Q: The target is a DUF465 domain-containing protein from Comamonas: MFPEYRDQIADLRANDRNFSRLYDKHCALDQQVEQLVARKSNDLQLEIERLKKQKLAVKEQIYAMLVNAAPTMALKQYKNYMDQEWRETAAPMAYRTA

The starting antibody Fv is: VH: QVQLQQSGAELVRPGTSVKMSCKAAGYTFFLYYMGWIKQRPGHGLEWIGDIDPDDSEANYNEKFKVKATLTADTSSVTAYMQLSSLTSEDSAIYYCTRDFTNSGEYWGQGTLVTVSA VL: DIVMTQSPSSLAMSVGQKVTLSCKSSQSLGNKYLRNTPRAWYQQKPGQSPKMLVYFASKRFSGVPDRFIGSGSGTDFTLTISSVQAEDLADYFCQQGRKDPVTFGAGTKLELK

Predicted structure:
């Protein structure tokens, strides 16, 4: 997640409880999506889409913290990261800037 | 859009408890910390603590750890604060806040608590 | 606890003048990885809740006029109002969110002459 911010992420995870909380939420949502996809149930597609929207919203908050704390990333890079997060499945998702 | 609607003013006696509410609207409730701030003349603004509505994990300013109890109910989209063993020092306006990285982006209108014998 | 010291405690100004409010933290709030840290400025008008003006030291919150300018580094933070308007009569508070407990300055009262 955001390789240009590797050192900032490590510092925030160790020292900022709100950032650590958001990072853990992203990991938990990612794991939940992975578990539901692995079940290959036709009935789970709406729940998978719901979780992916939540995962993207968490990633947007993480990015907002990073870019405000160390403003070095161009808007094009942000869009590329959010598009990559979404492409992991086909569901539509609300897009917003940090 | 984002709205935080707090419960009405409270007139209470010393030694009792009071529980106030903060109903949220216009955003994903469990995704943001809900903060709580005390304001009274001569003491400025004091951070009481915050709560993650997702798992109800609260963090407290040590000054308020015995005084205040923070809870949240995702089904009613409402955060709560209970103040116990009230004294005149607890007479204040109390705000809930939707926080972005420990900073109140949006504030409720405040709940006035008056502790009177 | 990190002490946030605001100065001046009160200030009277004429419309159109530039105002600079100071806030100093008892510790540095940044490091080599994080140039900006959770630092905010709030405006509170009589009978109202505080409203965020600036967050992360220098970023204006949504709907805040361009005349409000946050800046600062290390321990020294400022809020500048480039051309004071009549509606800017209020109390102004700084705040840090870098270390628990979250702490606020005592405030600066801005009055118009």
């Amino acid at each position: 997640m955001f390789p240009e911010y590797r050192d900032q992420i490590a510092d925030l995870r160790a020292n900022d409880r709100n950032f650590s909380r958001l990072y853990d939420k992203h990991c938990a949502l990612d794991q939940q999506v992975e578990q539901l996809v692995a079940r290959k149930s036709n009935d789970l597609q709406l729940e998978i889409e719901r979780l992916k929207k939540q995962k993207l919203a968490v990633k947007e908050q993480i990015y907002a913290m990073l870019v405000n704390a160390a403003p070095t990333m161009a808007l094009k890079q942000y869009k590329n990261y959010m598009d990559q997060e979404w492409r992991e499945t086909a569901a539509p998702m609300a897009y917003r800037t940090a | 859009q984002v709205q935080l609607q707090q419960s009405g003013a409270e007139l209470v006696r010393p030694g009792t408890s009071v529980k106030m509410s903060c109903k949220a609207a216009g955003y994903t409730f469990f995704l943001y910390y809900m903060g709580w701030i005390k304001q009274r003349p001569g003491h400025g603004l004091e951070w009481i603590g915050d709560i993650d509505p997702d798992d109800s994990e609260a963090n407290y300013n040590e000054k308020f750890k015995v005084k205040a109890t923070l809870t949240a109910d995702t089904s009613s989209v409402t955060a709560y604060m209970q103040l116990s063993s009230l004294t005149s020092e607890d007479s204040a306006i109390y705000y809930c806040t939707r926080d972005f990285t420990n900073s109140g982006e949006y504030w409720g209108q405040g709940t006035l608590v008056t502790v009177s014998a | 606890d990190i002490v946030m010291t605001q100065s001046p405690s009160s200030l009277a100004m004429s419309v159109g003048q530039k105002v600079t409010l100071s806030c100093k933290s008892s510790q540095s709030l940044g490091n080599k990885y994080l140039r900006n840290t959770p630092r905010a400025w709030y405006q509170q008008k009589p009978g109202q809740s505080p409203k965020m003006l600036v967050y992360f030291a220098s970023k204006r919150f949504s709907g805040v006029p361009d005349r409000f300018i946050g800046s600062g580094s290390g321990t020294d933070f400022t809020l500048t109002i480039s051309s004071v308007q009549a509606e800017d009569l209020a109390d102004y508070f700084c705040q840090q969110g870098r270390k628990d407990p979250v702490t606020f300055g005592a405030g600066t009262k801005l009055e118009l002459k």

Where do they meet?

A: On a mostly helical surface. The heavy chain faces the target's basic Arg17, Arg21 and Lys25, plus a stretch from Gln54 to Met65. The light chain reaches Asp7 to Leu12, Arg17, and Met65 to Ala69. All structures and binding effects here are computed, not measured.

Numbering is sequential along each chain. Binder residues are marked heavy or light, and the rest are the target's. Each trial is compared with the baseline, the best design so far.

Q: The first trial is heavy D52Q with light N36R. Heavy Asp52 forms salt bridges with Arg21 and Lys25, while light Asn36 hydrogen-bonds to the backbone of Asn68 and Ala69. How does this alter predicted recognition?

A: It worsens, and the variant has no reliable placement. Losing a negative charge beside basic residues could be responsible, as could crowding the target backbone with arginine.

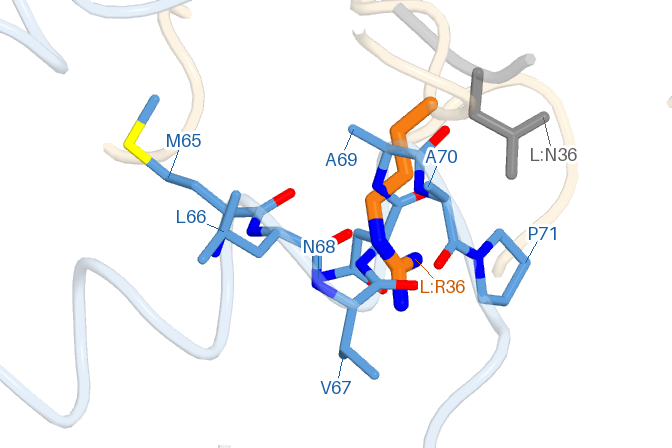
Light N36R, laid onto the earlier pose near Asn68 and Ala69, with the old side chain gray, the new one orange and target residues blue. Throughout, dashed lines are the polar contacts of just the one model drawn; some don't hold up in repeat predictions, and the text doesn't count them.

Q: Heavy D50E/D52S with light N36D changes those positions again, along with heavy Asp50, which pairs with Arg17. My budget covers only predicted improvements. Does this qualify?

A: It doesn't; predicted binding goes down, and the pose is uncertain. Serine cannot form a salt bridge, and aspartate lacks asparagine's side-chain hydrogen-bond donor, so several losses are plausible.

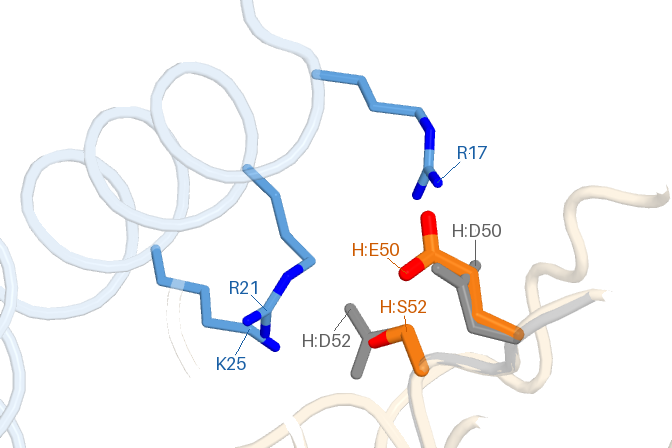
Heavy D50E/D52S, laid onto the earlier pose by Arg17, Arg21 and Lys25.

Q: Next is heavy F30Y with light Y33M/N36S. Heavy Phe30 rests on Gln54, light Tyr33 covers Asp7, Gln8 and Asp11, and light Asn36 holds the target backbone. Is this a weaker binder?

A: Yes, weaker in the prediction, with no dependable pose. Every variant replacing light Asn36 has fallen behind, which hints that its amide matters, though other substitutions always accompany it.

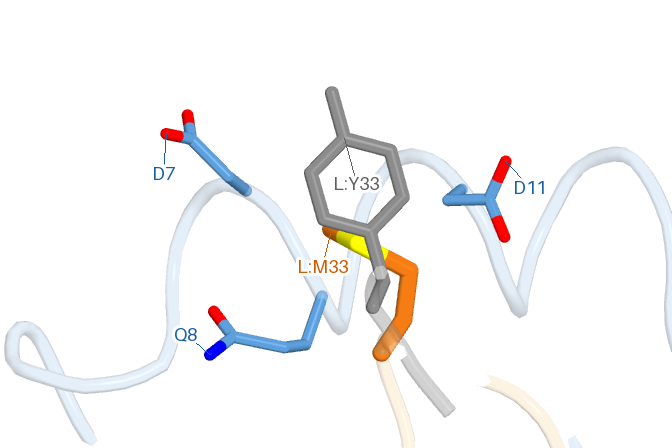
Light Y33M near Asp7, Gln8 and Asp11.

Q: Light L34V shortens a leucine lying against Gln8 and Leu12. Is predicted binding up, down or flat?

A: Up, and this becomes the baseline. Valine contacts Asp11 and Leu12. Elsewhere, heavy Phe30 reaches Lys25 and Val58, and heavy Tyr32 hydrogen-bonds to Gln61. The smaller hydrophobic side chain may let the whole Fv settle better.

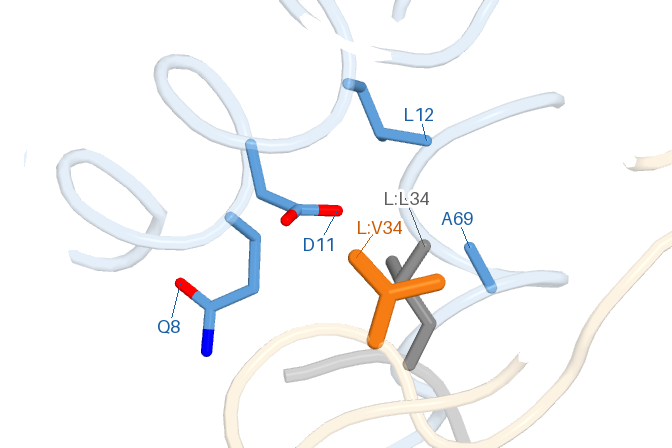
Light L34V among Gln8, Asp11, Leu12 and Ala69.

Q: In heavy Y33F/D54W, the old tyrosine lies against Asn18 and Arg21, and the old aspartate pairs with Lys25. Is predicted binding preserved?

A: Preserved and improved, so both substitutions carry forward. Phenylalanine keeps the tyrosine's contacts, while tryptophan spreads over Lys25, Ala28 and Leu29. Covering that nonpolar patch may outweigh the lost salt bridge, although neither substitution is tested alone. The heavy chain's contacts with Val58 and the heavy Tyr32 hydrogen bond disappear.

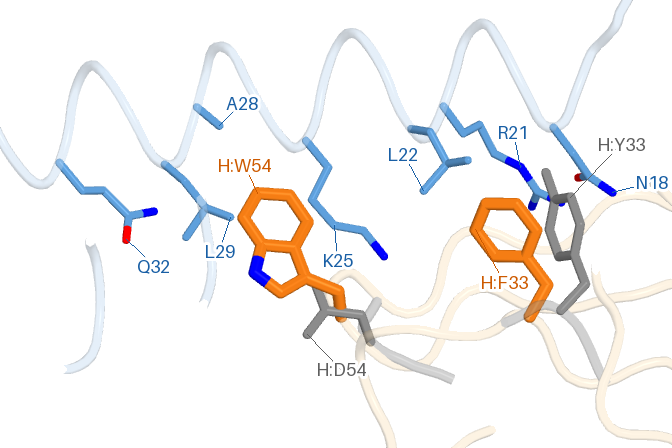
Heavy Y33F/D54W beside Asn18, Arg21, Lys25, Ala28 and Leu29.

Q: Now heavy Y32K/N59K with light Y33G. Heavy Tyr32 grazes Gln61, heavy Asn59 contacts Arg17, and light Tyr33 covers Asp7, Gln8 and Asp11. What happens to predicted recognition?

A: It is essentially unchanged, and the baseline stays. Heavy Lys32 still grazes Gln61, heavy Lys59 meets Arg21, and light Gly33 makes little contact. New backbone hydrogen bonds from heavy Phe100 and Thr101 to Asn18 may offset the missing ring.

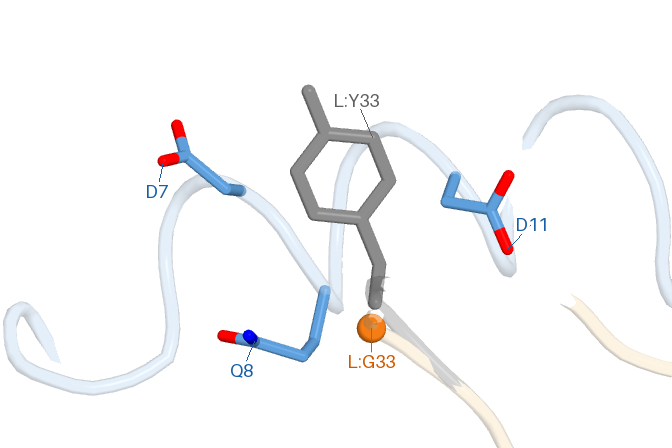
Light Y33G near Asp7, Gln8 and Asp11.

Q: Consider heavy D52E with light N31D/F56Y. Heavy Asp52 now pairs with Lys25, light Asn31 hydrogen-bonds to Asp11, and light Phe56 rests on Asn68. Does it qualify as a predicted improvement?

A: It doesn't; predicted binding drops sharply. Heavy Glu52 pairs with Arg21 and Lys25, and light Tyr56 hydrogen-bonds to the Met65 backbone, but light Asp31 has no stable contact. Repulsion from Asp11 is a plausible cause.

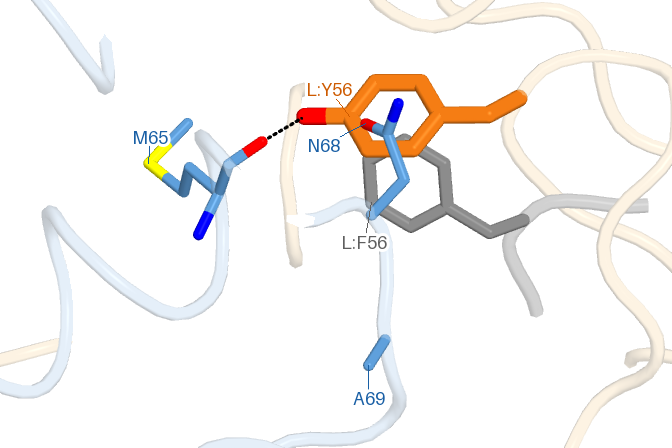
Light F56Y near Met65, Asn68 and Ala69.

Q: Heavy D52P/N102T replaces the aspartate paired with Lys25 and an asparagine hydrogen-bonded to Asp16 and Asn18. Is the modelled binding weaker?

A: Yes, much weaker. The pose shifts, proline only brushes Arg21, and threonine has no lasting contact. Removing these polar anchors together probably unseats the heavy chain.

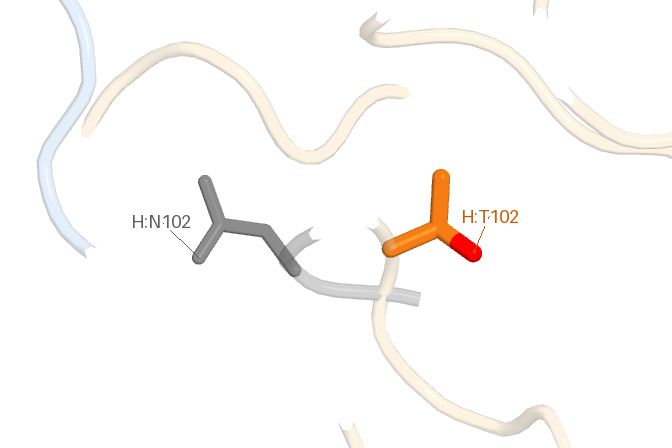
Heavy N102T, with the old binder laid onto the new pose and no target residue close enough to draw.

Q: For heavy L31R/N59G, the leucine touches Ala57 and bonds to Gln61 through its backbone, and the asparagine contacts Arg17. Up, down or flat?

A: Far down in the prediction, with no trustworthy pose. A long, charged arginine may fit poorly by Ala57, and glycine may loosen its loop.

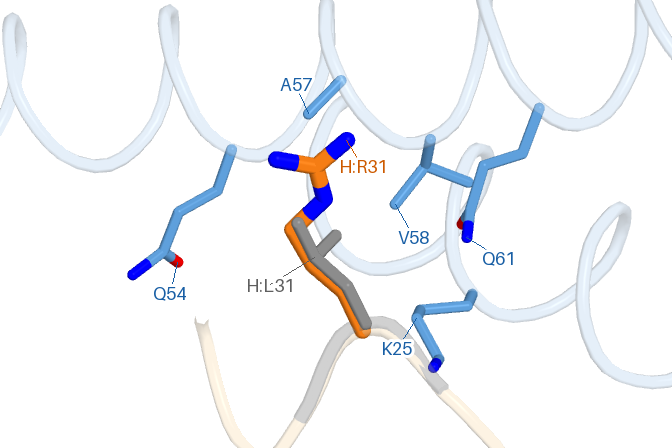
Heavy L31R, laid onto the earlier pose near Lys25, Ala57 and Gln61.

Q: Heavy D50Y/D52Y replaces aspartates that pair with Arg17, Arg21 and Lys25, with heavy Asp50 also hydrogen-bonding to Asn18. Is predicted binding preserved?

A: No, it is greatly reduced, and the placement is unresolved. Bulky neutral rings probably cannot replace compact acids against this positive patch.

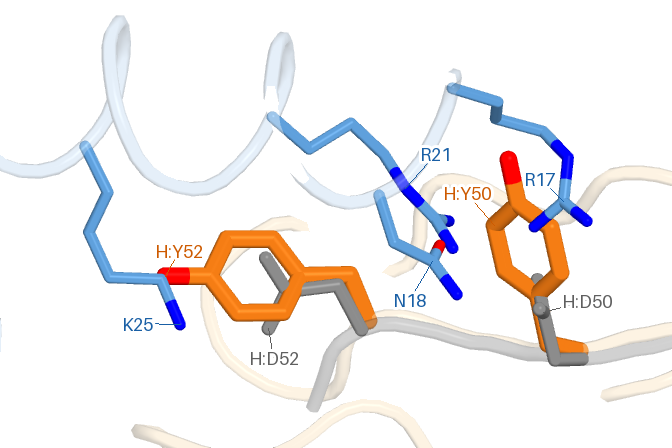
Heavy D50Y/D52Y, laid onto the earlier pose by Arg17, Asn18, Arg21 and Lys25.

Q: Take heavy F30I/F33Y/D52N. Heavy Phe30 touches Gln54 and bonds to Lys25 through its backbone, heavy Phe33 contacts Asn18 and Arg21, and heavy Asp52 pairs with Lys25. How does predicted recognition change?

A: It worsens greatly, with no credible pose. Asparagine keeps aspartate's size but not its charge, which makes it a suspect, though the other substitutions may contribute.

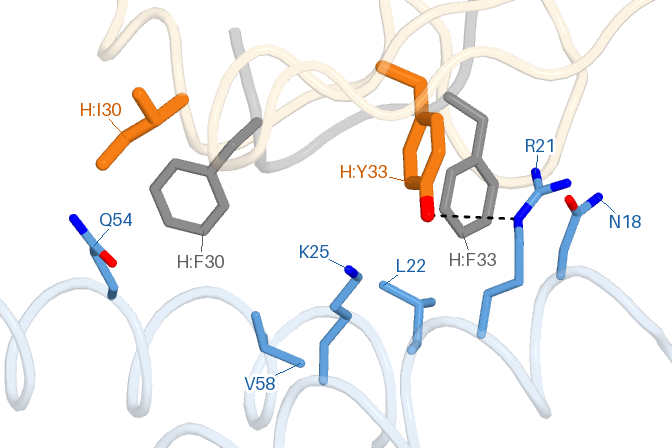
Heavy F30I/F33Y near Asn18, Arg21, Lys25 and Gln54.

Q: Heavy T101S removes a methyl group from a threonine that skims Met65. Does it earn a place in my budget?

A: It doesn't; predicted binding goes down. Serine actually sits more fully against Met65, so the contacts don't explain the decline.

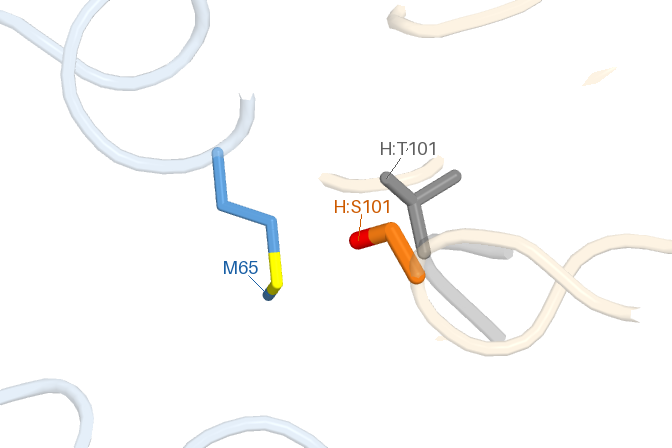
Heavy T101S beside Met65.

Q: Heavy F33T/N59Q changes the ring against Asn18 and Arg21 and the asparagine against Arg17. Does it weaken predicted binding?

A: Yes, it is weaker. Glutamine keeps Arg17, but threonine reaches only Arg21. Heavy Leu31 also loses Ala57, and heavy Asn102 loses its bond to Asp16. The ring may be needed to fill this space.

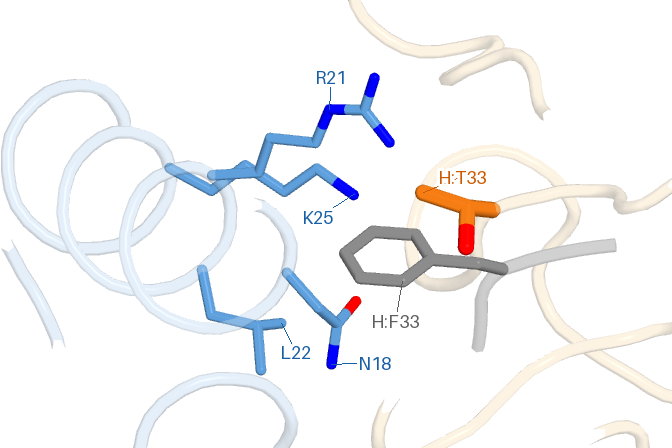
Heavy F33T near Asn18, Arg21, Leu22 and Lys25.

Q: Then comes heavy D52N with light Y33F/D100S. Heavy Asp52 pairs with Lys25, light Tyr33 covers Asp7, Gln8 and Asp11, and light Asp100 pairs with Arg17. Which way does the prediction go?

A: Steeply down, and the pose is unclear. Neutralising acids that face the basic patch seems a likelier cause than removing the tyrosine's hydroxyl.

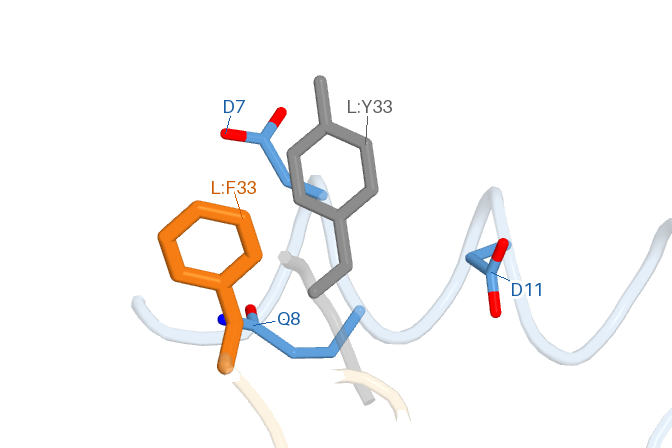
Light Y33F, laid onto the earlier pose near Asp7, Gln8 and Asp11.

Q: Heavy T101S with light Y33T/D100E revisits the residues by Met65, by Asp7, Gln8 and Asp11, and by Arg17, respectively. Is predicted binding preserved?

A: Yes, essentially preserved, and the baseline stays. Heavy Ser101 skims Met65, light Thr33 contacts Asp7 and Asp11, and light Glu100 keeps the Arg17 salt bridge. This suggests that charge matters more than length at light 100, and that light 33 can manage without a ring.

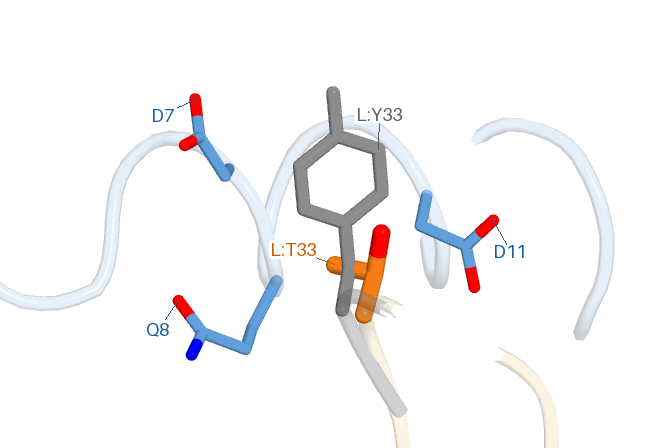
Light Y33T near Asp7, Gln8 and Asp11.

Q: What about heavy F30T/L31V/T101S? The phenylalanine contacts Lys25 and Gln54, the leucine Ala57 and Gln61, and the threonine just reaches Met65. How is predicted recognition altered?

A: It improves, making this the baseline. Heavy Thr30 keeps the backbone bond to Lys25 and adds a hydrogen bond to Gln54. Heavy Val31 fits against Gln54 and Ala57, with backbone bonds to Lys25 and Gln61. Heavy Ser101 brushes Ala64 and Met65. Since T101S alone fares worse, the gain may come from the smaller residues seating CDR-H1 more closely, but no variant isolates them.

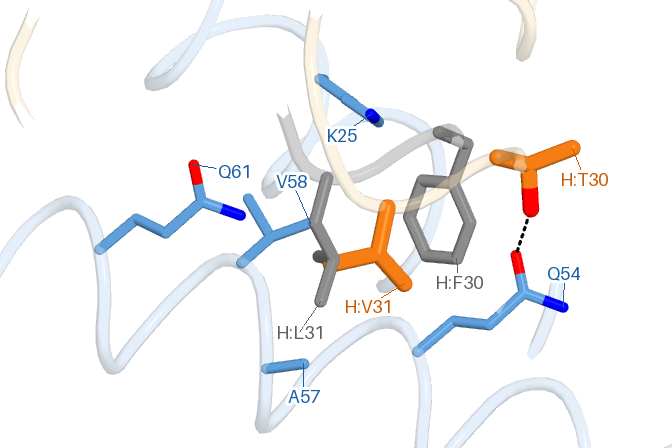
Heavy F30T/L31V near Lys25, Gln54, Ala57 and Gln61.

Q: Light G97V adds a side chain where glycine grazes Asp16 and Arg17. Does it qualify as a predicted gain?

A: It doesn't; predicted binding falls. Valine only brushes Asp16. Light Arg98 loses its Asn15 contact and its backbone bond with Arg17, and light Val102 loses Arg17 too. Glycine probably permits the loop shape these contacts need.

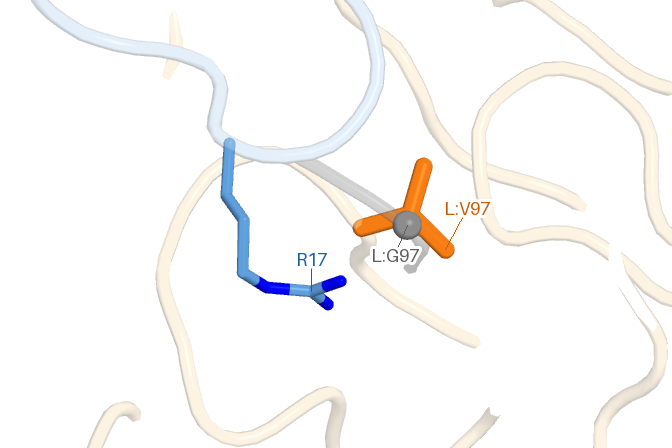
Light G97V near Arg17.

Q: Which design is best overall?

A: The one carrying heavy F30T/L31V/Y33F/D54W/T101S and light L34V. It is predicted to bind far better than the start, with a confidently modelled interface.

Its sequence is: VH: QVQLQQSGAELVRPGTSVKMSCKAAGYTFTVYFMGWIKQRPGHGLEWIGDIDPWDSEANYNEKFKVKATLTADTSSVTAYMQLSSLTSEDSAIYYCTRDFSNSGEYWGQGTLVTVSA VL: DIVMTQSPSSLAMSVGQKVTLSCKSSQSLGNKYVRNTPRAWYQQKPGQSPKMLVYFASKRFSGVPDRFIGSGSGTDFTLTISSVQAEDLADYFCQQGRKDPVTFGAGTKLELK

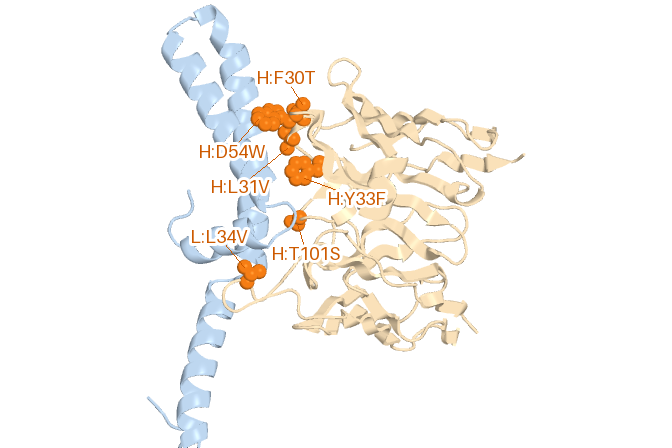
The final complex, with the target pale blue, the binder pale orange and side chains that differ from the start as orange spheres.

Q: What does this target want from a binder?

A: The predictions favor acids at heavy 50, heavy 52 and light 100, facing Arg17, Arg21 and Lys25. Alongside them, they favor phenylalanine at heavy 33 against Asn18 and Arg21, and tryptophan at heavy 54 over Ala28 and Leu29. Compact, branched residues suit heavy 30 and 31 near Gln54 and Ala57, and light 34 against Leu12.

They also favor keeping the hydrogen-bonding asparagines at light 31, light 36 and heavy 102, while light 33 appears tolerant. The changes to avoid are neutralising those acids, placing negative charge opposite Asp11, and adding bulk at light 97. Most of these preferences come from combined substitutions, so the evidence is firmest for valine at light 34 and glycine at light 97.